# Fitting a minibinder to a RelE/ParE family toxin

An exposed leucine surrounded by charged and polar groups poses an awkward chemical problem. A binder must cover the hydrocarbon while compensating the neighbouring side chains and backbone for the water it displaces. Such a site occurs on a RelE/ParE family toxin from a type II toxin-antitoxin system of Methanoregula sp., the target here for a helical minibinder of 79 residues.

Target sequence: MDIVGFKTPELQAICESEREANRKLGAPCAKKLRTRLSEIQAAPFATNLPAGNPHELKRERAGEYSLSLVGLVRLTFVPANSPVPTKDGRIDWSKVNKVTIEYIGNYHDY

Starting binder: GALRAYRRARRRSRRYARQGRPYRAVEALARFVMEYFGEDDQEKLDNAANRALDDPDNFEEYLRKFVRLLERFLRRKLQ

In silico complex, binder last:
């Protein structure tokens, strides 16, 4: 798939710089991030991702697709196809081959 | 040792779950996983933990599945 963008400049820096990823995430999580980004680039469609428990998120993060990093830290992305593929009013992830990186971290309550 | 640390993490997890704090309940066990398991086992256990948090309508079912998996891995480790 094509990674065509990042939600924020900070997120882009984390994804494109090993030094920044190590600083923000720690070395084990930064290494896993590199693996996940490589797997995204190699997979034809989102549903072809081979690892990281790929799945669609619900509720306040509906429309995001999640990959595990380390512990409870996740990498998520949204479709960037134009138009966004849909079936029955829902995203058809089997047709998503362009993505924007949306979030890295824990999404949880305190 | 590992068993004592697990019992502490499990007690904290149960307490948070009873308080309606699913993230903290899972986090208590995920911290134990990070400390006591290697990369391959940790990844499988982390996936189960994240599934419980990512399906909140079925949280209790997935938390139970995560705990069962963790206890199986811990028993194998302690042999």
């Amino acid at each position: 798939m094509d990674i065509v963008g990042f939600k924020t400049p900070e997120l882009q820096a984390i994804c494109e710089s090993e030094r920044e990823a190590n600083r923000k995430l720690g070395a084990p999580c930064a290494k896993k991030l590199r693996t996940r980004l490589s797997e995204i680039q190699a997979a034809p469609f989102a549903t072809n991702l081979p690892a990281g428990n790929p799945h669609e998120l619900k509720r306040e993060r509906a429309g995001e697709y999640s990959l595990s990093l380390v512990g409870l830290v996740r990498l998520t992305f949204v479709p960037a196809n134009s138009p966004v593929p849909t079936k029955d009013g829902r995203i058809d992830w089997s047709k998503v081959n362009k993505v924007t990186i949306e979030y890295i971290g824990n999404y949880h309550d305190y | 040792g590992a068993l004592r640390a697990y019992r502490r993490a499990r007690r904290r997890s149960r307490r948070y779950a009873r308080q309606g704090r699913p993230y903290r309940a899972v986090e208590a066990l995920a911290r134990f996983v990070m400390e006591y398991f290697g990369e391959d086992d940790q990844e499988k256990l982390d996936n189960a933990a994240n599934r419980a948090l990512d399906d909140p309508d079925n949280f209790e079912e997935y938390l139970r599945k995560f705990v069962r998996l963790l206890e199986r891995f811990l028993r194998r480790k302690l042999q």

All structures and effects on binding below came from computational prediction and are best taken as informed guesses, since none was measured.

At the start, binder helix 2 rested against target Leu72 through Tyr23, Val26 and Ala30. Helix 3 added Leu53 to this patch and directed Asn50 and Asp54 toward target Arg74. Acidic binder residues on the flanks met target Lys32, Arg36, Lys58 and Arg59. Each candidate carried several binder substitutions and was compared with the working design, the best found up to that point.

## D46A, L63F and R68E

With D46A, L63F and R68E, the candidate outperformed the starting binder in silico and became the working design. Binder Asp46, in helix 3, had hydrogen-bonded to the backbone of target Gly71. Alanine gave up that bond but kept the packing, perhaps sparing the cost of partly burying a carboxylate. The helix 4 substitutions made no lasting target contact and might have acted through the fold, so the gain could not be assigned to any one change.

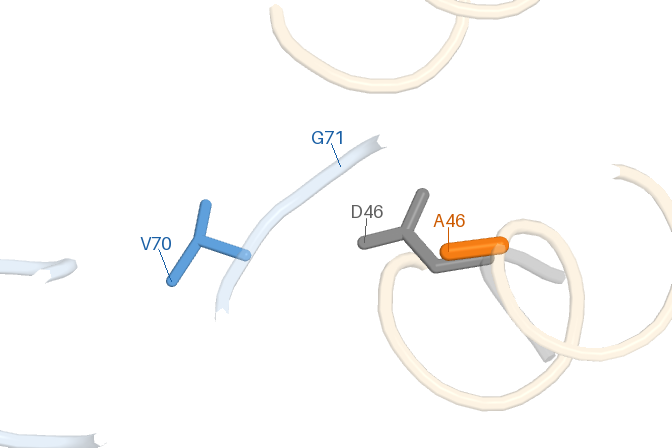
D46A beside target Val70 and Gly71, with the old side chain in gray, the new one in orange and target residues in blue. Each close-up shows one of several predicted models, with close polar atoms joined by dashes; the discussion ignores those that don't recur across predictions.

## S13Y and A48L

S13Y and A48L left the predicted likelihood of binding about the same and were not kept. Neither binder position, in helices 1 and 3 respectively, held a contact with the target before or after. The added bulk apparently found nothing there to grip, and binder Val26 lost its contact with target Leu72 at no evident cost.

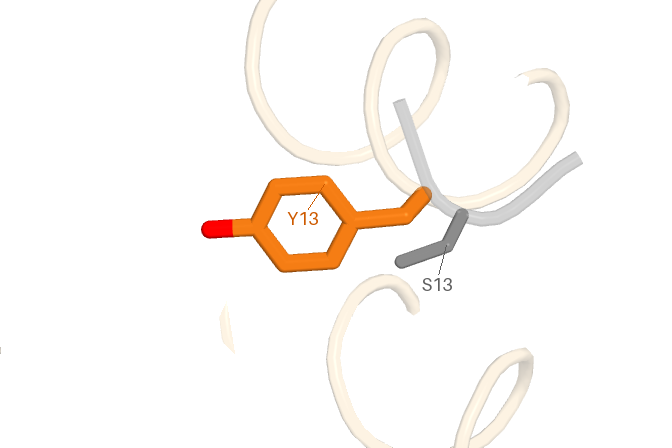
S13Y, with no target residue near enough to be drawn.

## M34F, L53Y and D54Q

Combining M34F, L53Y and D54Q made the candidate far less likely to bind, by the model, and no reliable pose emerged. Binder Met34 had lain against target Val70, and Leu53 against target Leu72, where aromatic rings may have been too bulky. Glutamine also removed the charge with which binder Asp54 paired with target Arg74. Any of these could have been responsible.

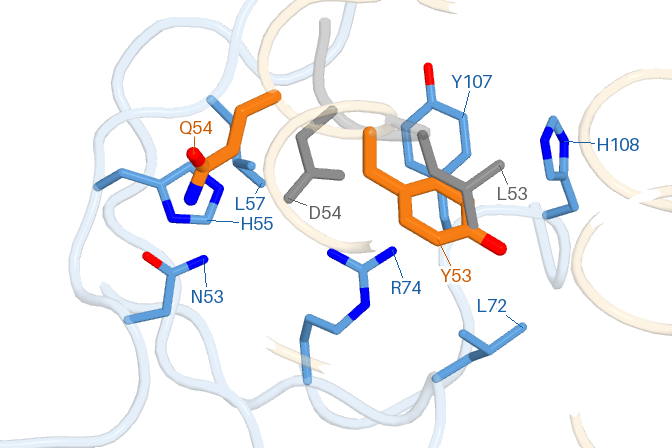
D54Q and L53Y laid onto the earlier design's pose, near target His55, Leu57, Leu72 and Arg74.

## Y23T and M34S

The Y23T and M34S candidate underperformed severely in silico. Binder Tyr23 had spanned target Leu72 and His108 while hydrogen-bonding to Asn106, but threonine reached only His108. Serine at binder position 34 lost the contact with target Val70. Shortening both side chains probably left too little of helix 2 against the toxin.

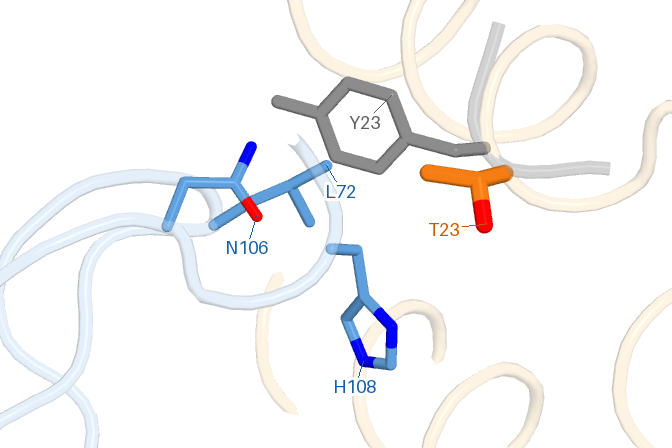
Y23T with target Leu72, Asn106 and His108.

## Y23Q, N50S and P56S

By the model, binding was much less likely after Y23Q, N50S and P56S, and the binder could not be placed with confidence. Binder Asn50 had linked the target's Gly71 backbone and Arg74 through hydrogen bonds, a span that serine was probably too short to cover. The candidate also gave up the aromatic ring of binder Tyr23 and the rigid loop residue Pro56, which had rested on target Arg59.

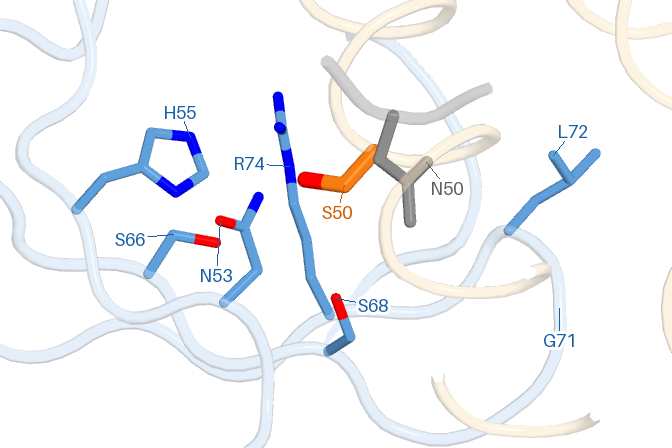
N50S among target residues including Ser68, Gly71, Leu72 and Arg74.

## Y23Q, A46K and P56Y

Y23Q together with A46K and P56Y underperformed by a wide margin in silico, again without a dependable pose. Glutamine could not be expected to cover target Leu72 as a ring did. Lysine placed a long, positive side chain where binder Ala46 had sat against target Gly71, and tyrosine removed the proline's constraint on the binder loop. Their separate costs remained unknown.

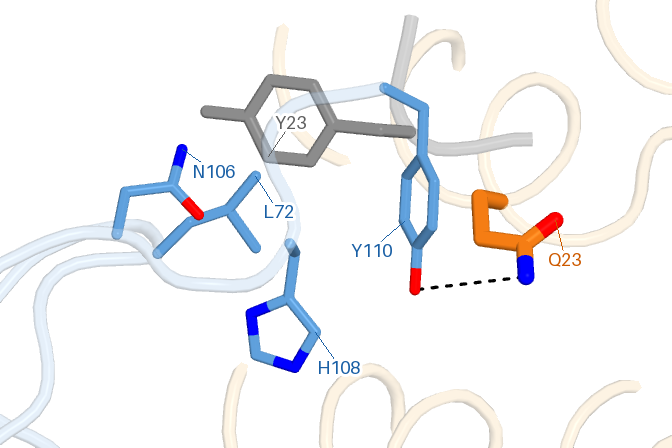
Y23Q near target Leu72, Asn106, His108 and Tyr110.

## A46G and A48L

A46G and A48L performed on a par with the working design in silico and were set aside. Glycine lost the contact with target Gly71, and binder Leu48 made none. Elsewhere, binder Arg51 met target Asn53, and binder Asp54 regained contact with target Tyr107. Either these gains offset the loss, or the methyl group of Ala46 had contributed little.

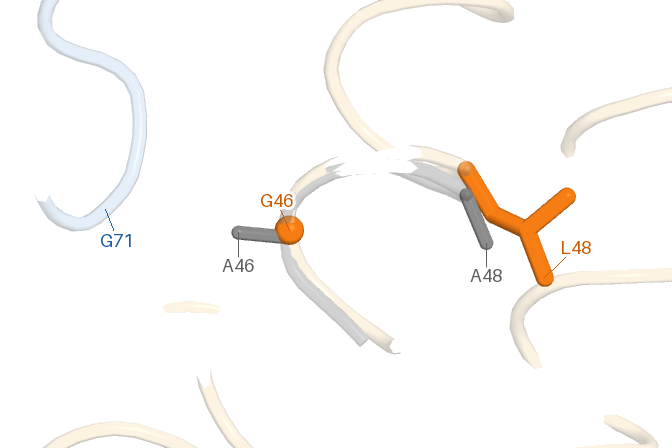
A46G and A48L, shown with target Gly71.

## E39L, N47D and N50D

The model found binding far less likely with E39L, N47D and N50D, and offered no trustworthy pose. Leucine could not maintain the salt bridge from binder Glu39 to target Lys32. Binder Asn47 and Asn50 had hydrogen-bonded to target Ser68 and the Gly71 backbone, respectively. Aspartate preserves the shape of asparagine but cannot donate a side-chain hydrogen bond, which may have mattered even with a positive arginine nearby.

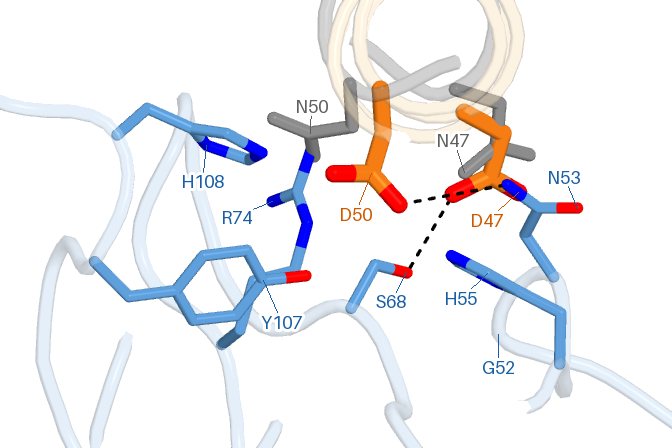
N50D and N47D near target Asn53, His55, Ser68 and Arg74.

## M34Y and D54H

M34Y with D54H underperformed heavily in silico and left the pose uncertain. Histidine, larger and mostly neutral, was an unlikely replacement for binder Asp54, which had hydrogen-bonded to target His55 and paired with Arg74. As with M34F, however, a ring had also replaced the flexible binder methionine beside target Val70, so the two effects were confounded.

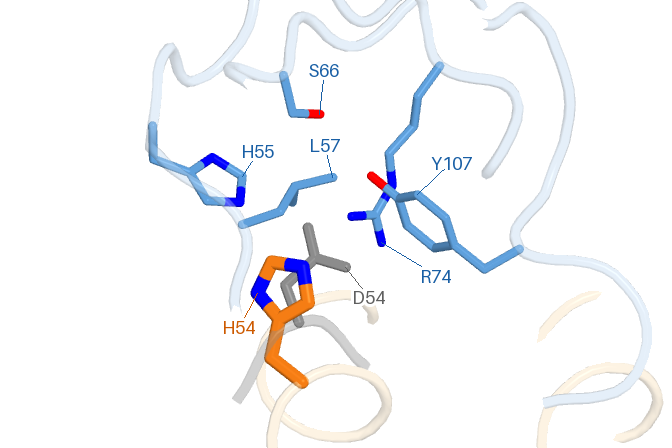
D54H with target His55, Leu57, Ser66, Arg74 and Tyr107.

## A30V, N47T and L53I

A30V, N47T and L53I made the candidate more likely to bind, by the model, and all were carried forward. Binder Val30 and Ile53 still packed against target Leu72, and binder Glu27 now joined them. Thr47 kept the contact with target Asn53 but lost the hydrogen bond to Ser68. A closer fit of branched side chains around the target leucine was a plausible explanation, though no substitution was tested alone.

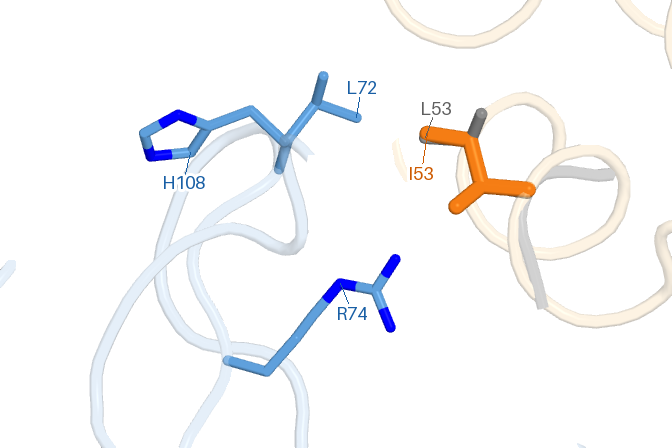
L53I beside target Leu72, Arg74 and His108.

## R21T, M34I and D54Y

In silico, the R21T, M34I and D54Y candidate greatly underperformed the new working design. Binder position 21, in a loop, stayed clear of the target, while Ile34 touched target Val70 and Gly71. Tyr54 still lay against target His55 and Leu57 but lost the hydrogen bond to His55 and the salt bridge to Arg74. Binder Asn50 also let go of target Gly71 and Leu72. Packing alone apparently could not replace the polar network.

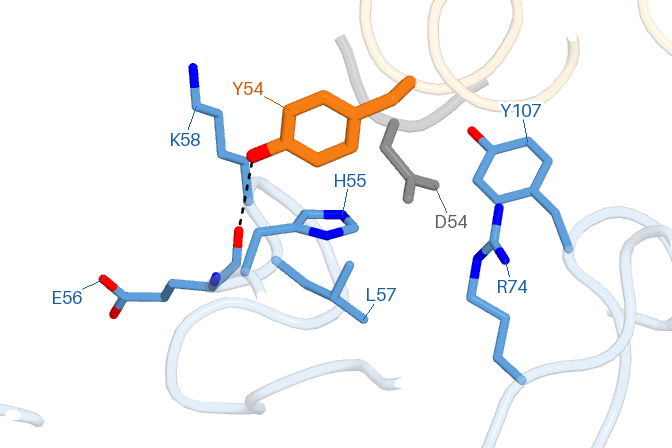
D54Y among target residues including His55, Leu57, Arg74 and Tyr107.

## K44E, N50Q and P56D

With K44E, N50Q and P56D, modelled binding became much less likely. Binder position 44 remained away from the target, and Asp56 formed a salt bridge with target Arg59. The longer Gln50 bonded to target Ser68 and the Gly71 backbone but lost the Arg74 hydrogen bond and the packing on Leu72. Binder Glu27 and Asp55 lost target Leu72 and Lys58, respectively, while binder Asp54 gained bonds to target Tyr107 and His108. New hydrogen bonds were thus no assurance of a better fit.

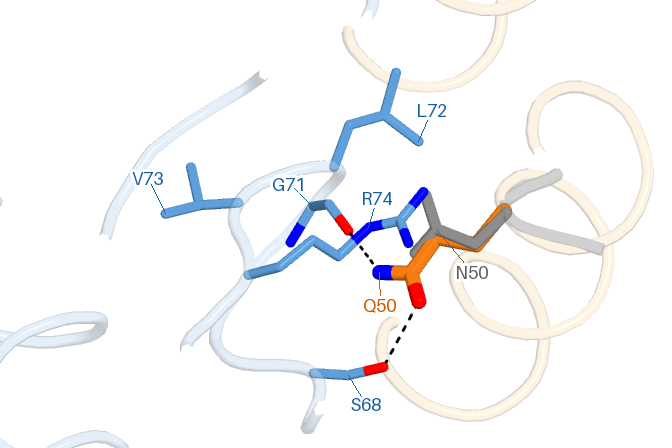
N50Q near target Ser68, Gly71, Leu72, Val73 and Arg74.

## T47N and A48L

The candidate bearing T47N and A48L outperformed the working design in silico and replaced it. The restored binder Asn47 packed against target Asn53 and added a backbone-mediated hydrogen bond to it. Binder Arg51, a helical turn away, now bonded to the same asparagine and lay against target His55, although binder Tyr23 lost its bond to target Asn106. Leu48 made no contact and had brought no gain in earlier combinations, which pointed toward Asn47 without proving its role.

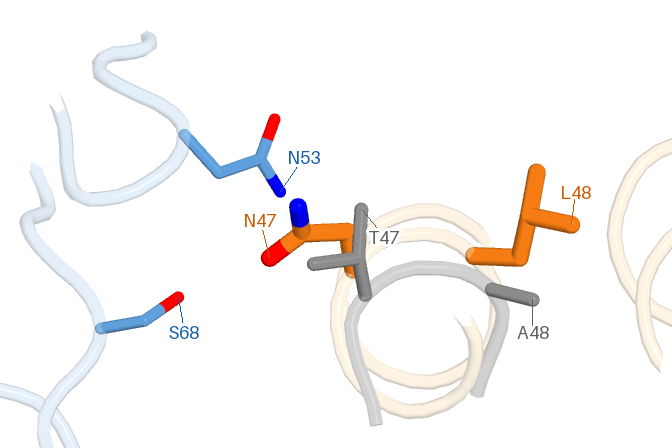
T47N and A48L with target Asn53 and Ser68.

## E43K and R51K

E43K and R51K left the binder far less likely to bind, by the model. Binder Glu43 had paired with target Arg36, whereas lysine brought a like charge close to target Lys32. Lys51 kept arginine's charge but none of its contacts, suggesting a need for the broad guanidinium group. Binder Glu39 and Asn47 also lost their partners, and extra packing by binder Tyr23 and Val26 did not compensate.

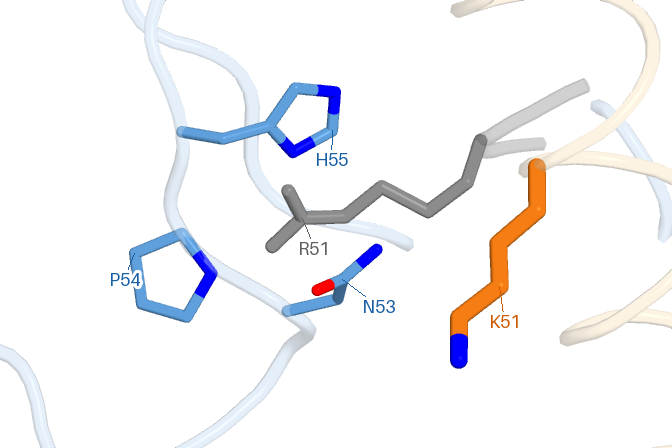
R51K beside target Asn53, Pro54 and His55.

## E27D and A49L

E27D paired with A49L underperformed sharply in silico. Aspartate, a methylene shorter than binder Glu27, no longer reached target Leu72, and binder position 49 only grazed that residue as either alanine or leucine. Binder Tyr23 and Met34 also lost target Leu72 and Gly71, respectively. The larger Leu49 may have displaced helix 2, but the contacts did not establish the cause.

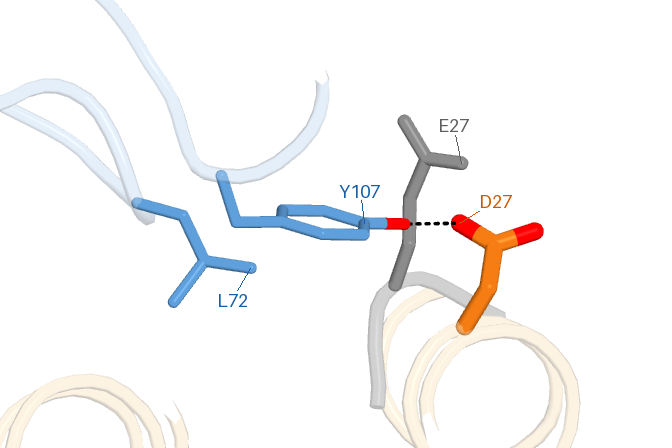
E27D with target Leu72 and Tyr107.

## Y23N, N50L and D54A

After Y23N, N50L and D54A, the model judged binding far less likely. Binder Asn23 touched target Tyr107 instead of Leu72 and His108. Leu50 packed against target Ser68 and Leu72 but could form no side-chain hydrogen bonds, and Ala54 scarcely reached the target. Target Arg74 thereby lost both binder partners, probably a heavy price for more hydrocarbon at the interface.

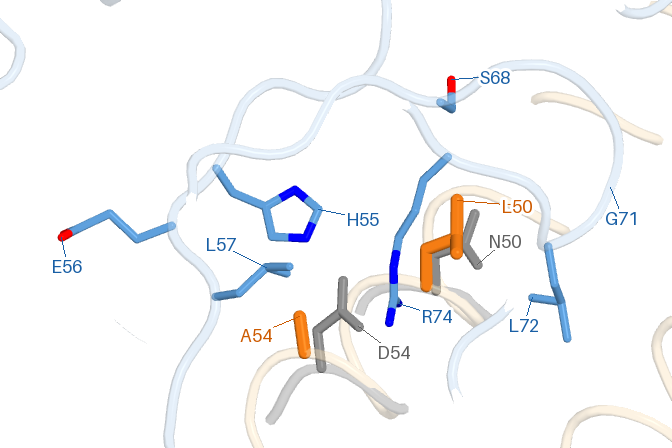
N50L and D54A near target His55, Leu57, Ser68, Gly71, Leu72 and Arg74.

## A17L, V30A and I53L

A17L, V30A and I53L underperformed in silico, though less drastically than the preceding candidate. Binder position 17, in helix 1, made no target contact. The reverted Ala30 and Leu53 still touched target Leu72, but binder Glu27 left it and Met34 left target Gly71. Although other contacts appeared, the result was consistent with a looser fit around the leucine.

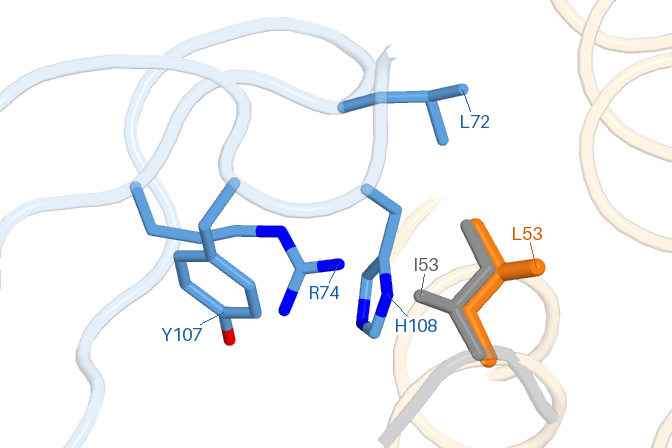
I53L with target Leu72, Arg74, Tyr107 and His108.

## P22R and I53L

P22R with I53L was about as likely to bind as the working design, by the model, and was not adopted. Binder Pro22 had only brushed target Asp109, and arginine formed no salt bridge there. Leu53 packed against target Leu72 and His108. Binder Glu27 again lost target Leu72, so that contact seemed dispensable. Unless P22R masked a cost, I53L was tolerated, implicating V30A or A17L in the previous decline.

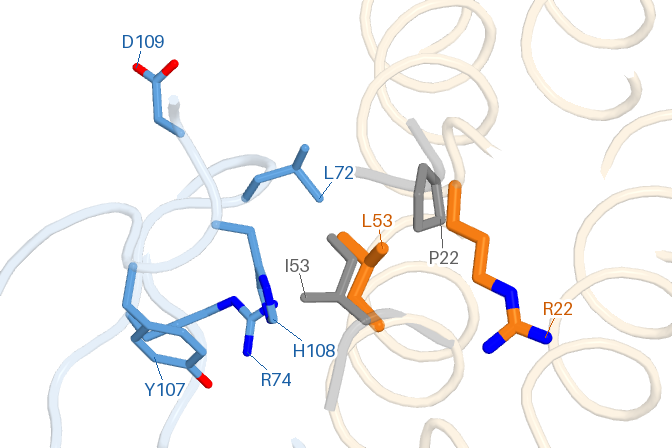
I53L and P22R near target Leu72, Arg74, Tyr107, His108 and Asp109.

## What the target asks of a binder

The best design overall was the one reached with T47N and A48L. It differed from the start by A30V, D46A, A48L, L53I, L63F and R68E, had a confidently predicted interface, and far outperformed the starting binder in silico.

Final binder: GALRAYRRARRRSRRYARQGRPYRAVEALVRFVMEYFGEDDQEKLANLANRAIDDPDNFEEYFRKFVELLERFLRRKLQ

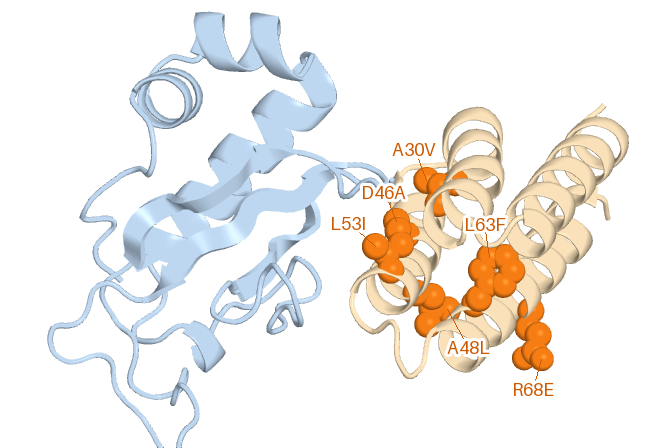
The final complex, with the target in pale blue, the binder in pale orange and side chains that differ from the start as orange spheres.

The predictions favored a close nonpolar cover for target Leu72, formed by binder Tyr23, Val30 and either isoleucine or leucine at position 53. Beside target Gly71, they favored the flexible Met34 and a small residue at binder position 46.

Next to this patch, they favored precisely sized polar groups. Binder Asn50 linked the target's Gly71 backbone to Arg74, binder Asp54 engaged target Arg74 and His55, and binder Asn47 and Arg51 held target Asn53. On the flanks, binder Glu39, Glu43, Asp55 and Asp57 complemented target Lys32, Arg36, Lys58 and Arg59, respectively, with binder Pro56 also resting on Arg59.

Every candidate that replaced binder Tyr23, Met34, Asn50, Asp54 or Pro56 was predicted to be far less likely to bind, although always with other substitutions present. The predictions therefore argued for preserving these residues, and against placing positive charge opposite target Lys32 and Arg36 or trading the polar partners of target Arg74 for hydrophobic bulk.